# Fitting a nanobody to a viral ankyrin repeat surface

How do you cover an oily patch when it is ringed with charge? That was the problem posed by our target, an ankyrin repeat domain protein from unclassified viruses. Its helices displayed aromatic rings, which are generally favorable to bury, beside glutamates and other polar groups, which need new partners when they lose their water.

The target sequence: MSAVQAIDAKKPLTTWDCTLAAEKGDLDQLRRLIDQGCPHNESASCQAAWRGDLATLQYLQAQGCAWTESTSAFAVAGNHFEALKWLVSQGCPIGMTTLNEVMAQNNTEMTLWVRNRIRSALQ

The starting nanobody: QVQLVESGGGLVQAGGSLRLSCAASGYTSSIFEMGWFRQAPGKEREGVAAMILRLGYTLYADSVKGRFTISRDKGKNTVYLQMDSLKPEDTATYYCAASSGKRPFGEFDHWGQGTQVTVSS

Co-folded model of the target and the binder:
Amino acid sequence: MSAVQAIDAKKPLTTWDCTLAAEKGDLDQLRRLIDQGCPHNESASCQAAWRGDLATLQYLQAQGCAWTESTSAFAVAGNHFEALKWLVSQGCPIGMTTLNEVMAQNNTEMTLWVRNRIRSALQ
Amino acid sequence: QVQLVESGGGLVQAGGSLRLSCAASGYTSSIFEMGWFRQAPGKEREGVAAMILRLGYTLYADSVKGRFTISRDKGKNTVYLQMDSLKPEDTATYYCAASSGKRPFGEFDHWGQGTQVTVSS
């Protein structure tokens, strides 16, 4: 079973591989992929944000994975207020895409929080 | 019910361009994600590009990244696949797909009939 799940060391690794591991919440696989030099971009962090997966988000941050406003918007889309707050506390961008998403979800507490953070960022 | 209709396929020489269109109709307000898949004869169907409609977020297969662009009409459930710098290995039947699930890159539950793209050398 474990041998079947092993990554072929000679198979070319792509950003899709890291993104899929994050989408599945498989942090062990993600660590193996990144140890093997798997490229990564904000799509992996977006998947972890959509899952509300703080452990994976923290790992990706430690690996220098890019964050964009999409990452914040995915946390909102997944209805993960704690992940959103953590991301923003760590410098993840927040803006109109995130506000539009939270308003579509009819979540008053998260909406007020997002609006306050956007107003604060406009300093 | 959601119906998907592809258009824009055809024959093109290597290095050329094509633009595929996929129009969704029916209960389109339930559509969360749309994407493009392709299948060459004797091969498994593979993902090419996808878009989360509400977020505008896009994902590409590495083999087409930088050459293909997925886009949409604002306010409509119509997506496009602009295919530039086409190669013979891009030859396939291209399918539009849609998902009403809320899990990004989950299973697509609505499929078009497909449109043929043939790239000659």

All the structures and outcomes here were predicted by a model, and none was measured. Residues are numbered sequentially along each chain, without an antibody numbering scheme. At each step, a script made edits to the best design so far, which I will call the baseline.

## CDR2, CDR3 and the aromatic patch

Step 1 was I52->V + P104->L, and predicted binding improved. The starting nanobody had no reliable placement on the target. Now V52 in CDR2 rested against the target's F74, while L104 in CDR3 met its Q47, W50 and F74. Leucine suits aromatic surfaces, and removing a proline may have freed the loop, but the edits came together, so neither could claim the gain. Both entered the baseline.

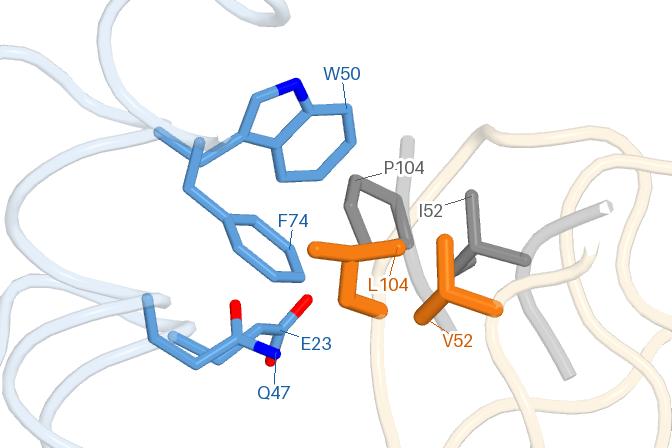
The edits I52->V + P104->L are shown with old side chains in gray, new ones in orange, and target residues E23, Q47, W50 and F74 in blue. Dashes in these pictures mark polar contacts in a single prediction; the text counts only contacts that most of the models share.

Step 2, Y57->L + L59->F, reduced predicted binding. In the baseline's CDR2, Y57 lay across target residues S43, C46, S70 and F74, and L59 leaned on the target's W16. The variant could not be placed with confidence. Perhaps leucine covered too little of the tyrosine's site, or phenylalanine crowded W16.

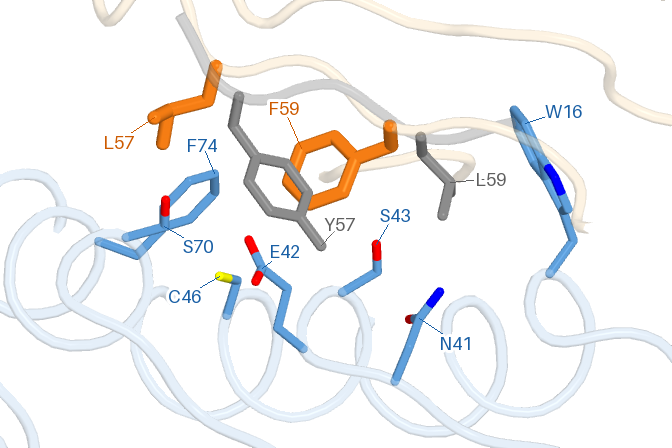
Y57->L + L59->F appear with target residues including W16, S43, C46, S70 and F74.

With L104->G + E107->D in step 3, predicted affinity decreased. Glycine removed the CDR3 side chain that had reached the target's Q47, W50 and F74, and no dependable complex emerged. Since the binder's E107 had only grazed the target's K24, the missing leucine was the likelier cause.

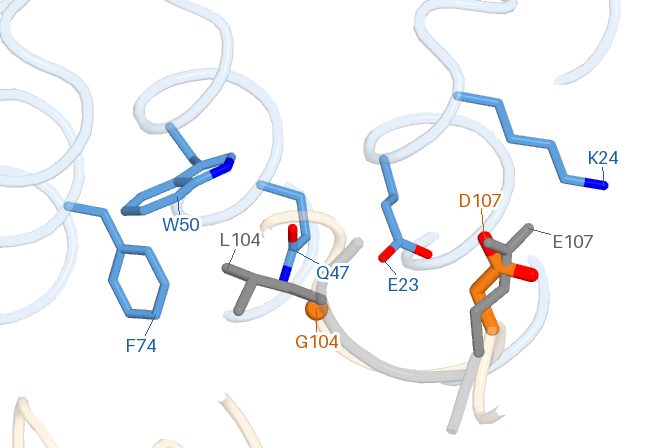
L104->G + E107->D are drawn beside target residues K24, Q47, W50 and F74.

Step 4 brought Y57->R + G101->W, and a large drop in predicted affinity. The binder's broad tyrosine ring gave way to a flexible, charged chain. Meanwhile its G101, a CDR3 residue just brushing the target's W50, became the bulkiest amino acid. Either lost packing or crowding could explain why the model no longer settled on an arrangement.

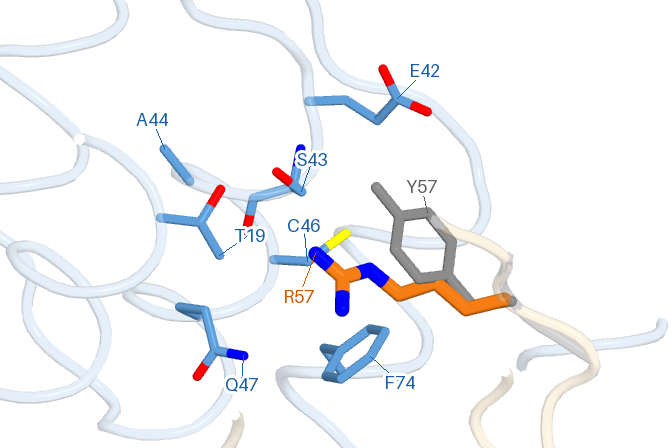
Y57->R is shown with the variant laid onto the earlier design's pose, near target residues E42, S43, C46 and F74.

## The acidic edges

Predicted binding was reduced in step 5, by R54->H + R103->K. In CDR2, R54 had formed a salt bridge with the target's E101, while in CDR3, R103 had lain against the target's E23. Histidine is shorter than arginine and mostly neutral, so it probably could not sustain that bridge. The variant's placement was too uncertain to check this.

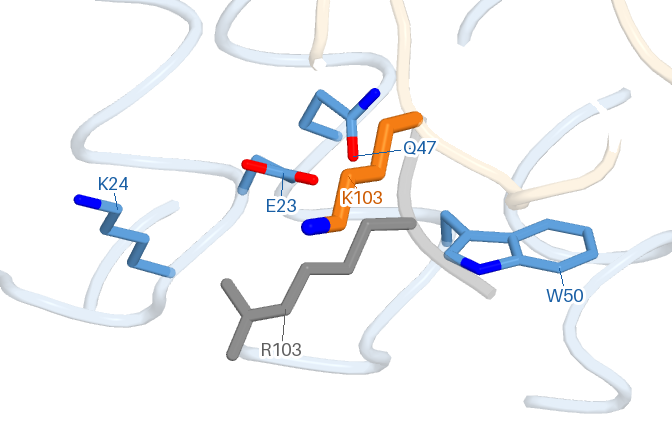
R103->K is shown with target residues E23, K24, Q47 and W50.

Step 6 changed the same positions, R54->N + R103->N, and predicted affinity again decreased. Asparagine can form hydrogen bonds, but it offered no positive charge to the target's E101 or E23, and no clear binding mode remained. This pair alone could not tell us which arginine mattered.

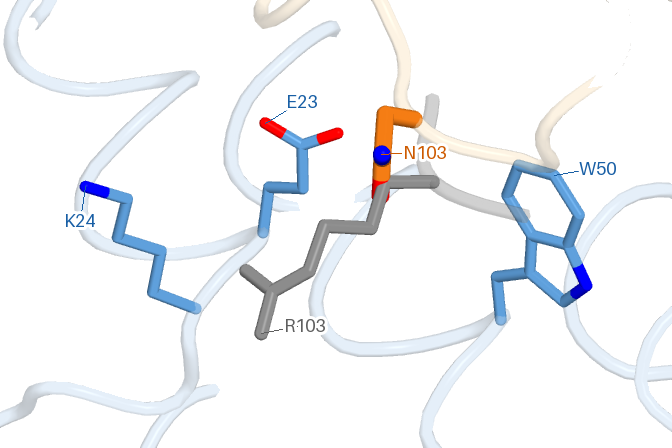
R103->N appears beside target residues E23, K24 and W50.

Step 7, R103->N + E107->D, left predicted binding essentially unchanged. N103 still lay against the target's E23, while the shorter D107 gave up a faint contact with the target's K24. Elsewhere, the binder's A61 and F105 met the target's W16, its D62 hydrogen-bonded to the target's T15, and F105 left the target's Q47.

So asparagine could be tolerated at binder position 103, which pointed toward R54 as the costly loss in step 6. Neither edit was carried forward.

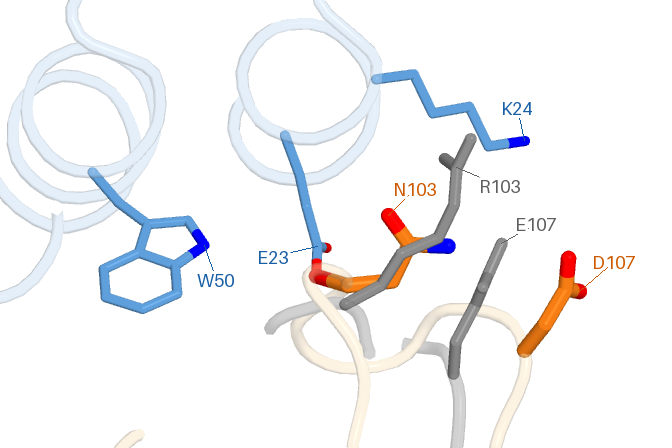
R103->N + E107->D are drawn with target residues E23, K24 and W50.

## Around the target's F74 and W50

In step 8, Y57->D alone sharply reduced predicted binding. Aspartate was presumably too short to span the target's S43, C46, S70 and F74 as tyrosine had, and it would have brought negative charge near the target's E42. The nanobody lost its defined placement, and this time a single CDR2 position was responsible.

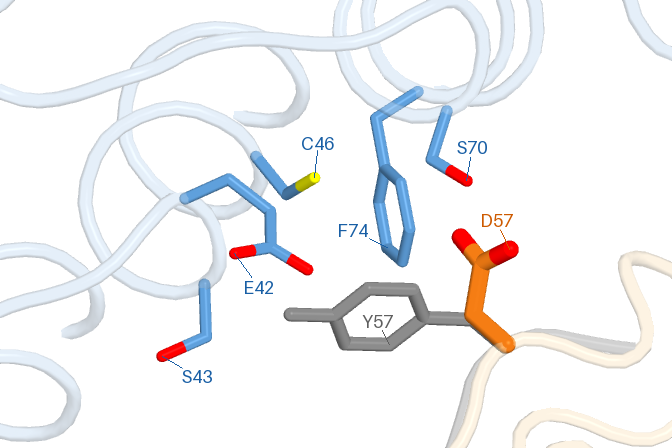
Y57->D is shown with the variant laid onto the earlier design's pose, among target residues E42, S43, C46, S70 and F74.

Step 9 was G101->S + R103->K, and predicted affinity fell. These CDR3 positions had lightly touched the target's W50 and rested on its E23, respectively. Both edits were chemically mild, yet no trustworthy complex resulted. The loop may have needed glycine's backbone freedom, but the contacts did not explain the loss.

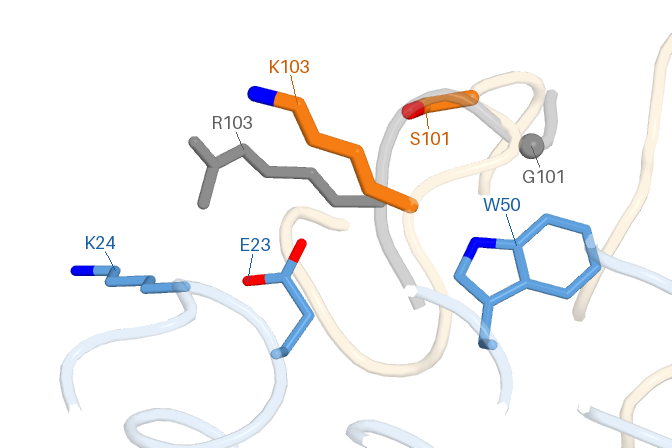
G101->S + R103->K appear with target residues E23, K24 and W50.

The single edit of step 10, L104->R, reduced predicted binding. Leucine had nestled against the target's Q47, W50 and F74, whereas the arginine variant found no convincing fit. Arginine can stack on aromatic rings, but this spot apparently preferred a compact, nonpolar side chain.

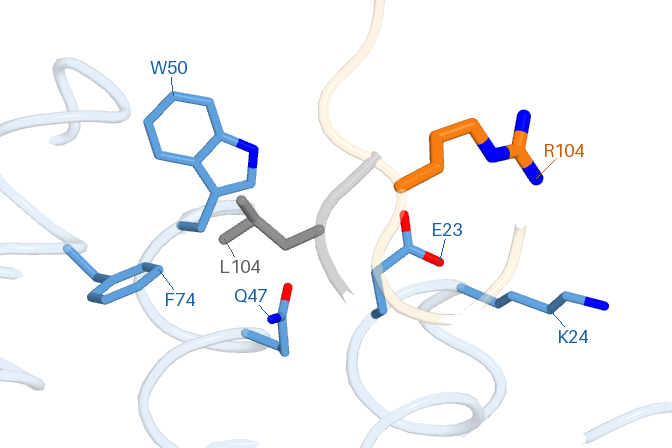
L104->R is drawn with target residues including Q47, W50 and F74.

For L55->I + F105->Y in step 11, predicted affinity decreased. L55 in CDR2 had contacted the target's F74 and E101, and F105 in CDR3 its T19 and Q47. Moving a branch toward the backbone or adding a hydroxyl could each have disturbed a close fit, but without a reliable structure the cause stayed open. The baseline was still the design from step 1.

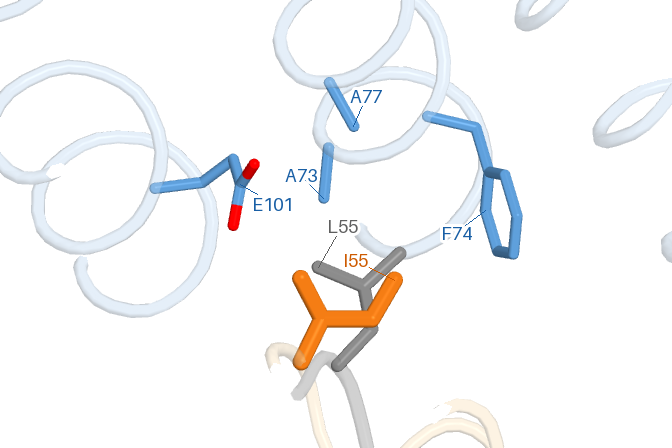
L55->I is shown beside target residues A73, F74, A77 and E101.

## CDR3 along the target helix from W16 to E23

Step 12 combined F105->L + G106->S, and predicted affinity increased. Where phenylalanine had touched the target's T19 and Q47, L105 settled against W16, T19 and L20, with its backbone hydrogen-bonded to the target's E23. The binder's G106 had lacked a consistent partner, but S106 bonded to E23 through both backbone and side chain. Such donors could plausibly replace the water around a carboxylate.

The binder's D62 also gained a hydrogen bond to the target's T15, while L104 lost its packing against the target's W50. Both edits joined the baseline, their separate contributions unresolved.

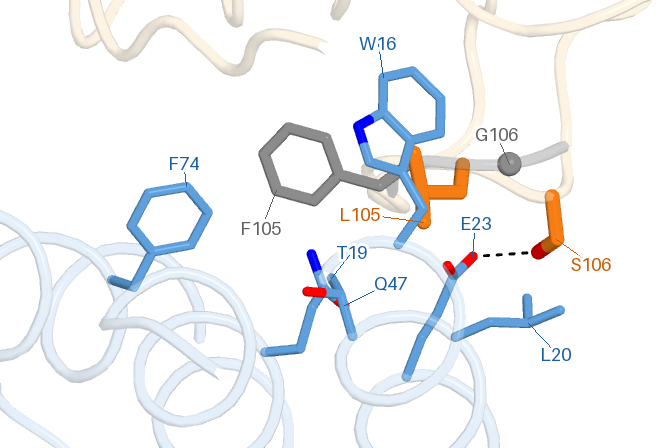
F105->L + G106->S are drawn with target residues W16, T19, L20, E23 and Q47.

Step 13, L59->K + L105->W, lowered predicted affinity. In CDR2, K59 still reached the target's W16, but W105 abandoned the leucine's site for the target's K24. The binder's L104 also lost the target's Q47 and F74, suggesting that the large ring had displaced CDR3, although the lysine may have contributed. The binder's V52 gained contact with F74 and its R103 moved away from the target's like-charged R51, evidently without making up the difference.

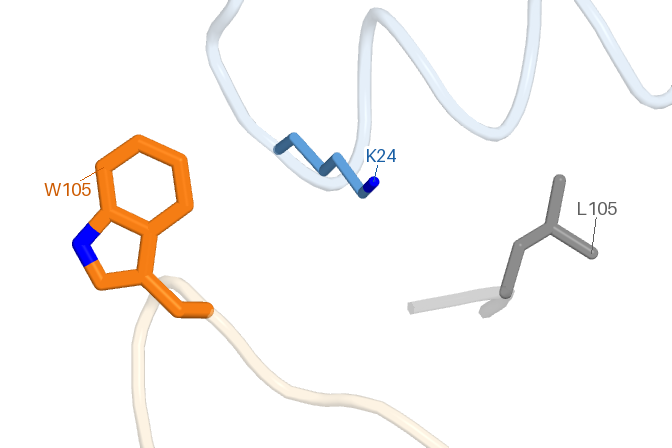
L105->W is shown near the target's K24, with the old binder laid onto the new pose.

## At and around the target's E101 and E23

In step 14, R54->K reduced predicted binding. Lysine kept the CDR2 salt bridge to the target's E101, so the contacts alone did not account for the result. Arginine's longer reach and flat, hydrogen-bonding tip may simply have matched the carboxylate better.

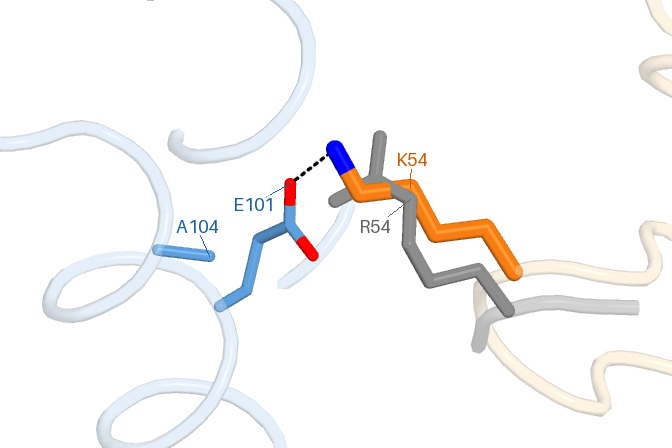
R54->K appears beside target residues E101 and A104.

Step 15 was S106->N, and predicted affinity went down. Serine's hydrogen bonds to the target's E23 disappeared, leaving asparagine only skimming E23 and L20. Next door, the binder's L105 lost its hold on L20. Being polar was apparently not enough, and the small hydroxyl probably let CDR3 approach more closely.

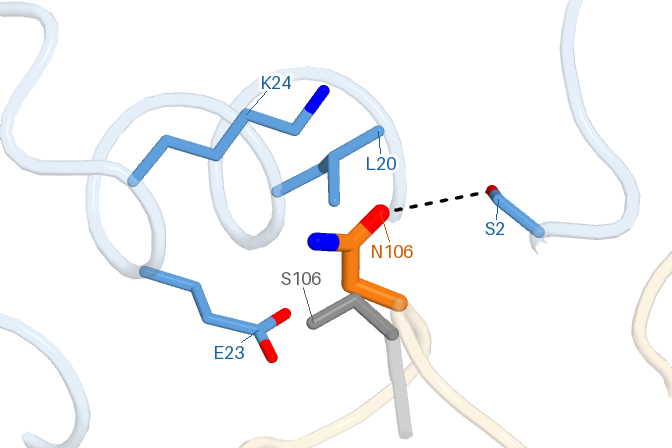
S106->N is drawn with target residues L20, E23 and K24.

With R103->N on its own in step 16, predicted binding improved. In this baseline, R103 lay against the target's E23 but also close to its positively charged R51. Asparagine kept the E23 contact and removed the likely repulsion. Binder residues V52, A61 and L104 also gained packing against the target's F74, W16 and S43, respectively, and the edit was kept.

Why had step 7 shown no such gain? There the edit came with E107->D and preceded the changes at binder positions 105 and 106, and either difference could have mattered.

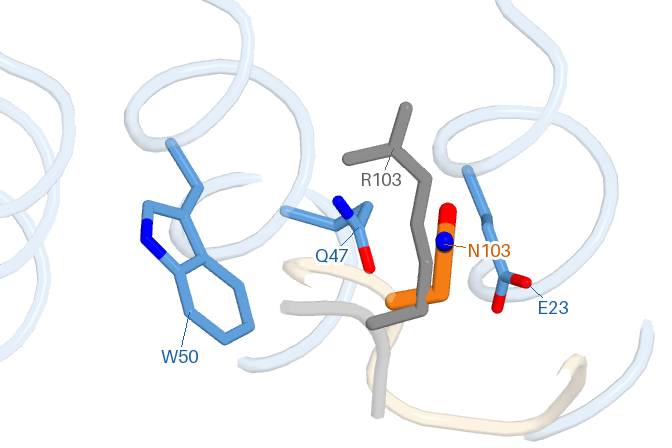
R103->N is shown with target residues E23, Q47 and W50.

Step 17, L105->F, greatly reduced predicted binding. Leucine had fitted against the target's W16, T19 and L20 and bonded through its backbone to E23, but the restored phenylalanine made only glancing contact with W16 and E23. The binder's N103 also lost E23, and its L104 lost both packing against the target's S43 and a backbone hydrogen bond to Q47. The ring seemed to unseat the neighboring loop, and leucine stayed.

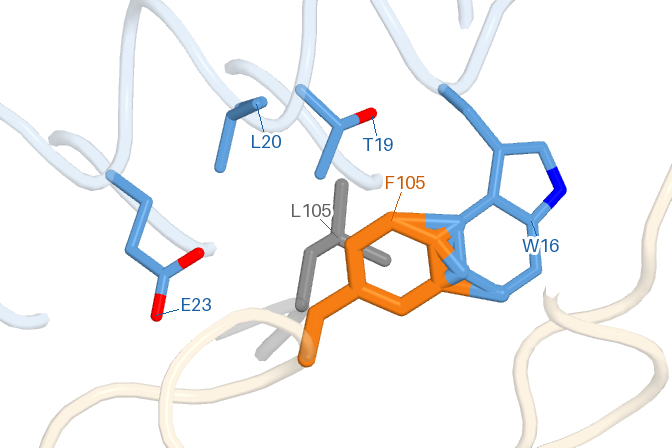
L105->F appears with target residues W16, T19, L20 and E23.

## The interface as a whole

The best design was the baseline from step 16, carrying I52->V + R103->N + P104->L + F105->L + G106->S. Its predicted binding was far better than that of the start, although confidence in the modelled interface was only moderate.

Its sequence: QVQLVESGGGLVQAGGSLRLSCAASGYTSSIFEMGWFRQAPGKEREGVAAMVLRLGYTLYADSVKGRFTISRDKGKNTVYLQMDSLKPEDTATYYCAASSGKNLLSEFDHWGQGTQVTVSS

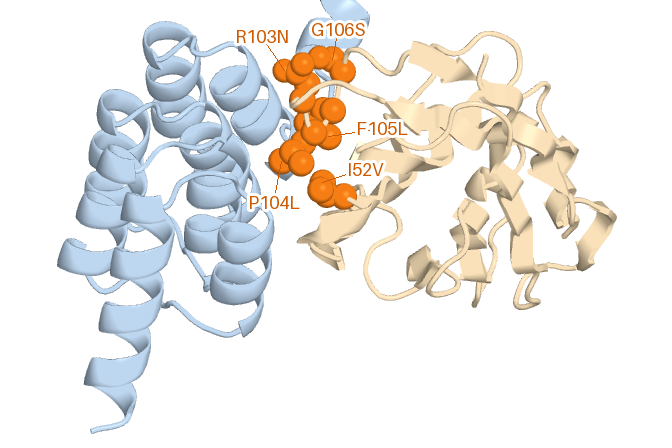
The whole final complex is shown with the target in pale blue, the binder in pale orange, and side chains that differ from the start as orange spheres.

So what did this target want from a binder? At the center, the predictions favored nonpolar cover for the target's F74, supplied by the binder's V52, L55, Y57 and L104, with a broad aromatic ring at 57 and a leucine at 104. The target's W16 was covered by the binder's L59, A61 and L105, and in the final loop leucine clearly outdid phenylalanine at 105. Framework residues Y60 and D62, along with K102 in CDR3, added hydrogen bonds, though no edit tested them.

The two glutamates called for different chemistry. At the target's E101, the predictions favored a salt bridge from arginine at binder position 54, even over lysine. At its E23, they favored neutral partners: the CDR3 backbone, a small serine at 106 and, with the target's R51 nearby, asparagine at 103.

They argued against charge at binder positions 57 and 104, bulky rings at 105, a larger amide at 106, and giving up the arginine at 54.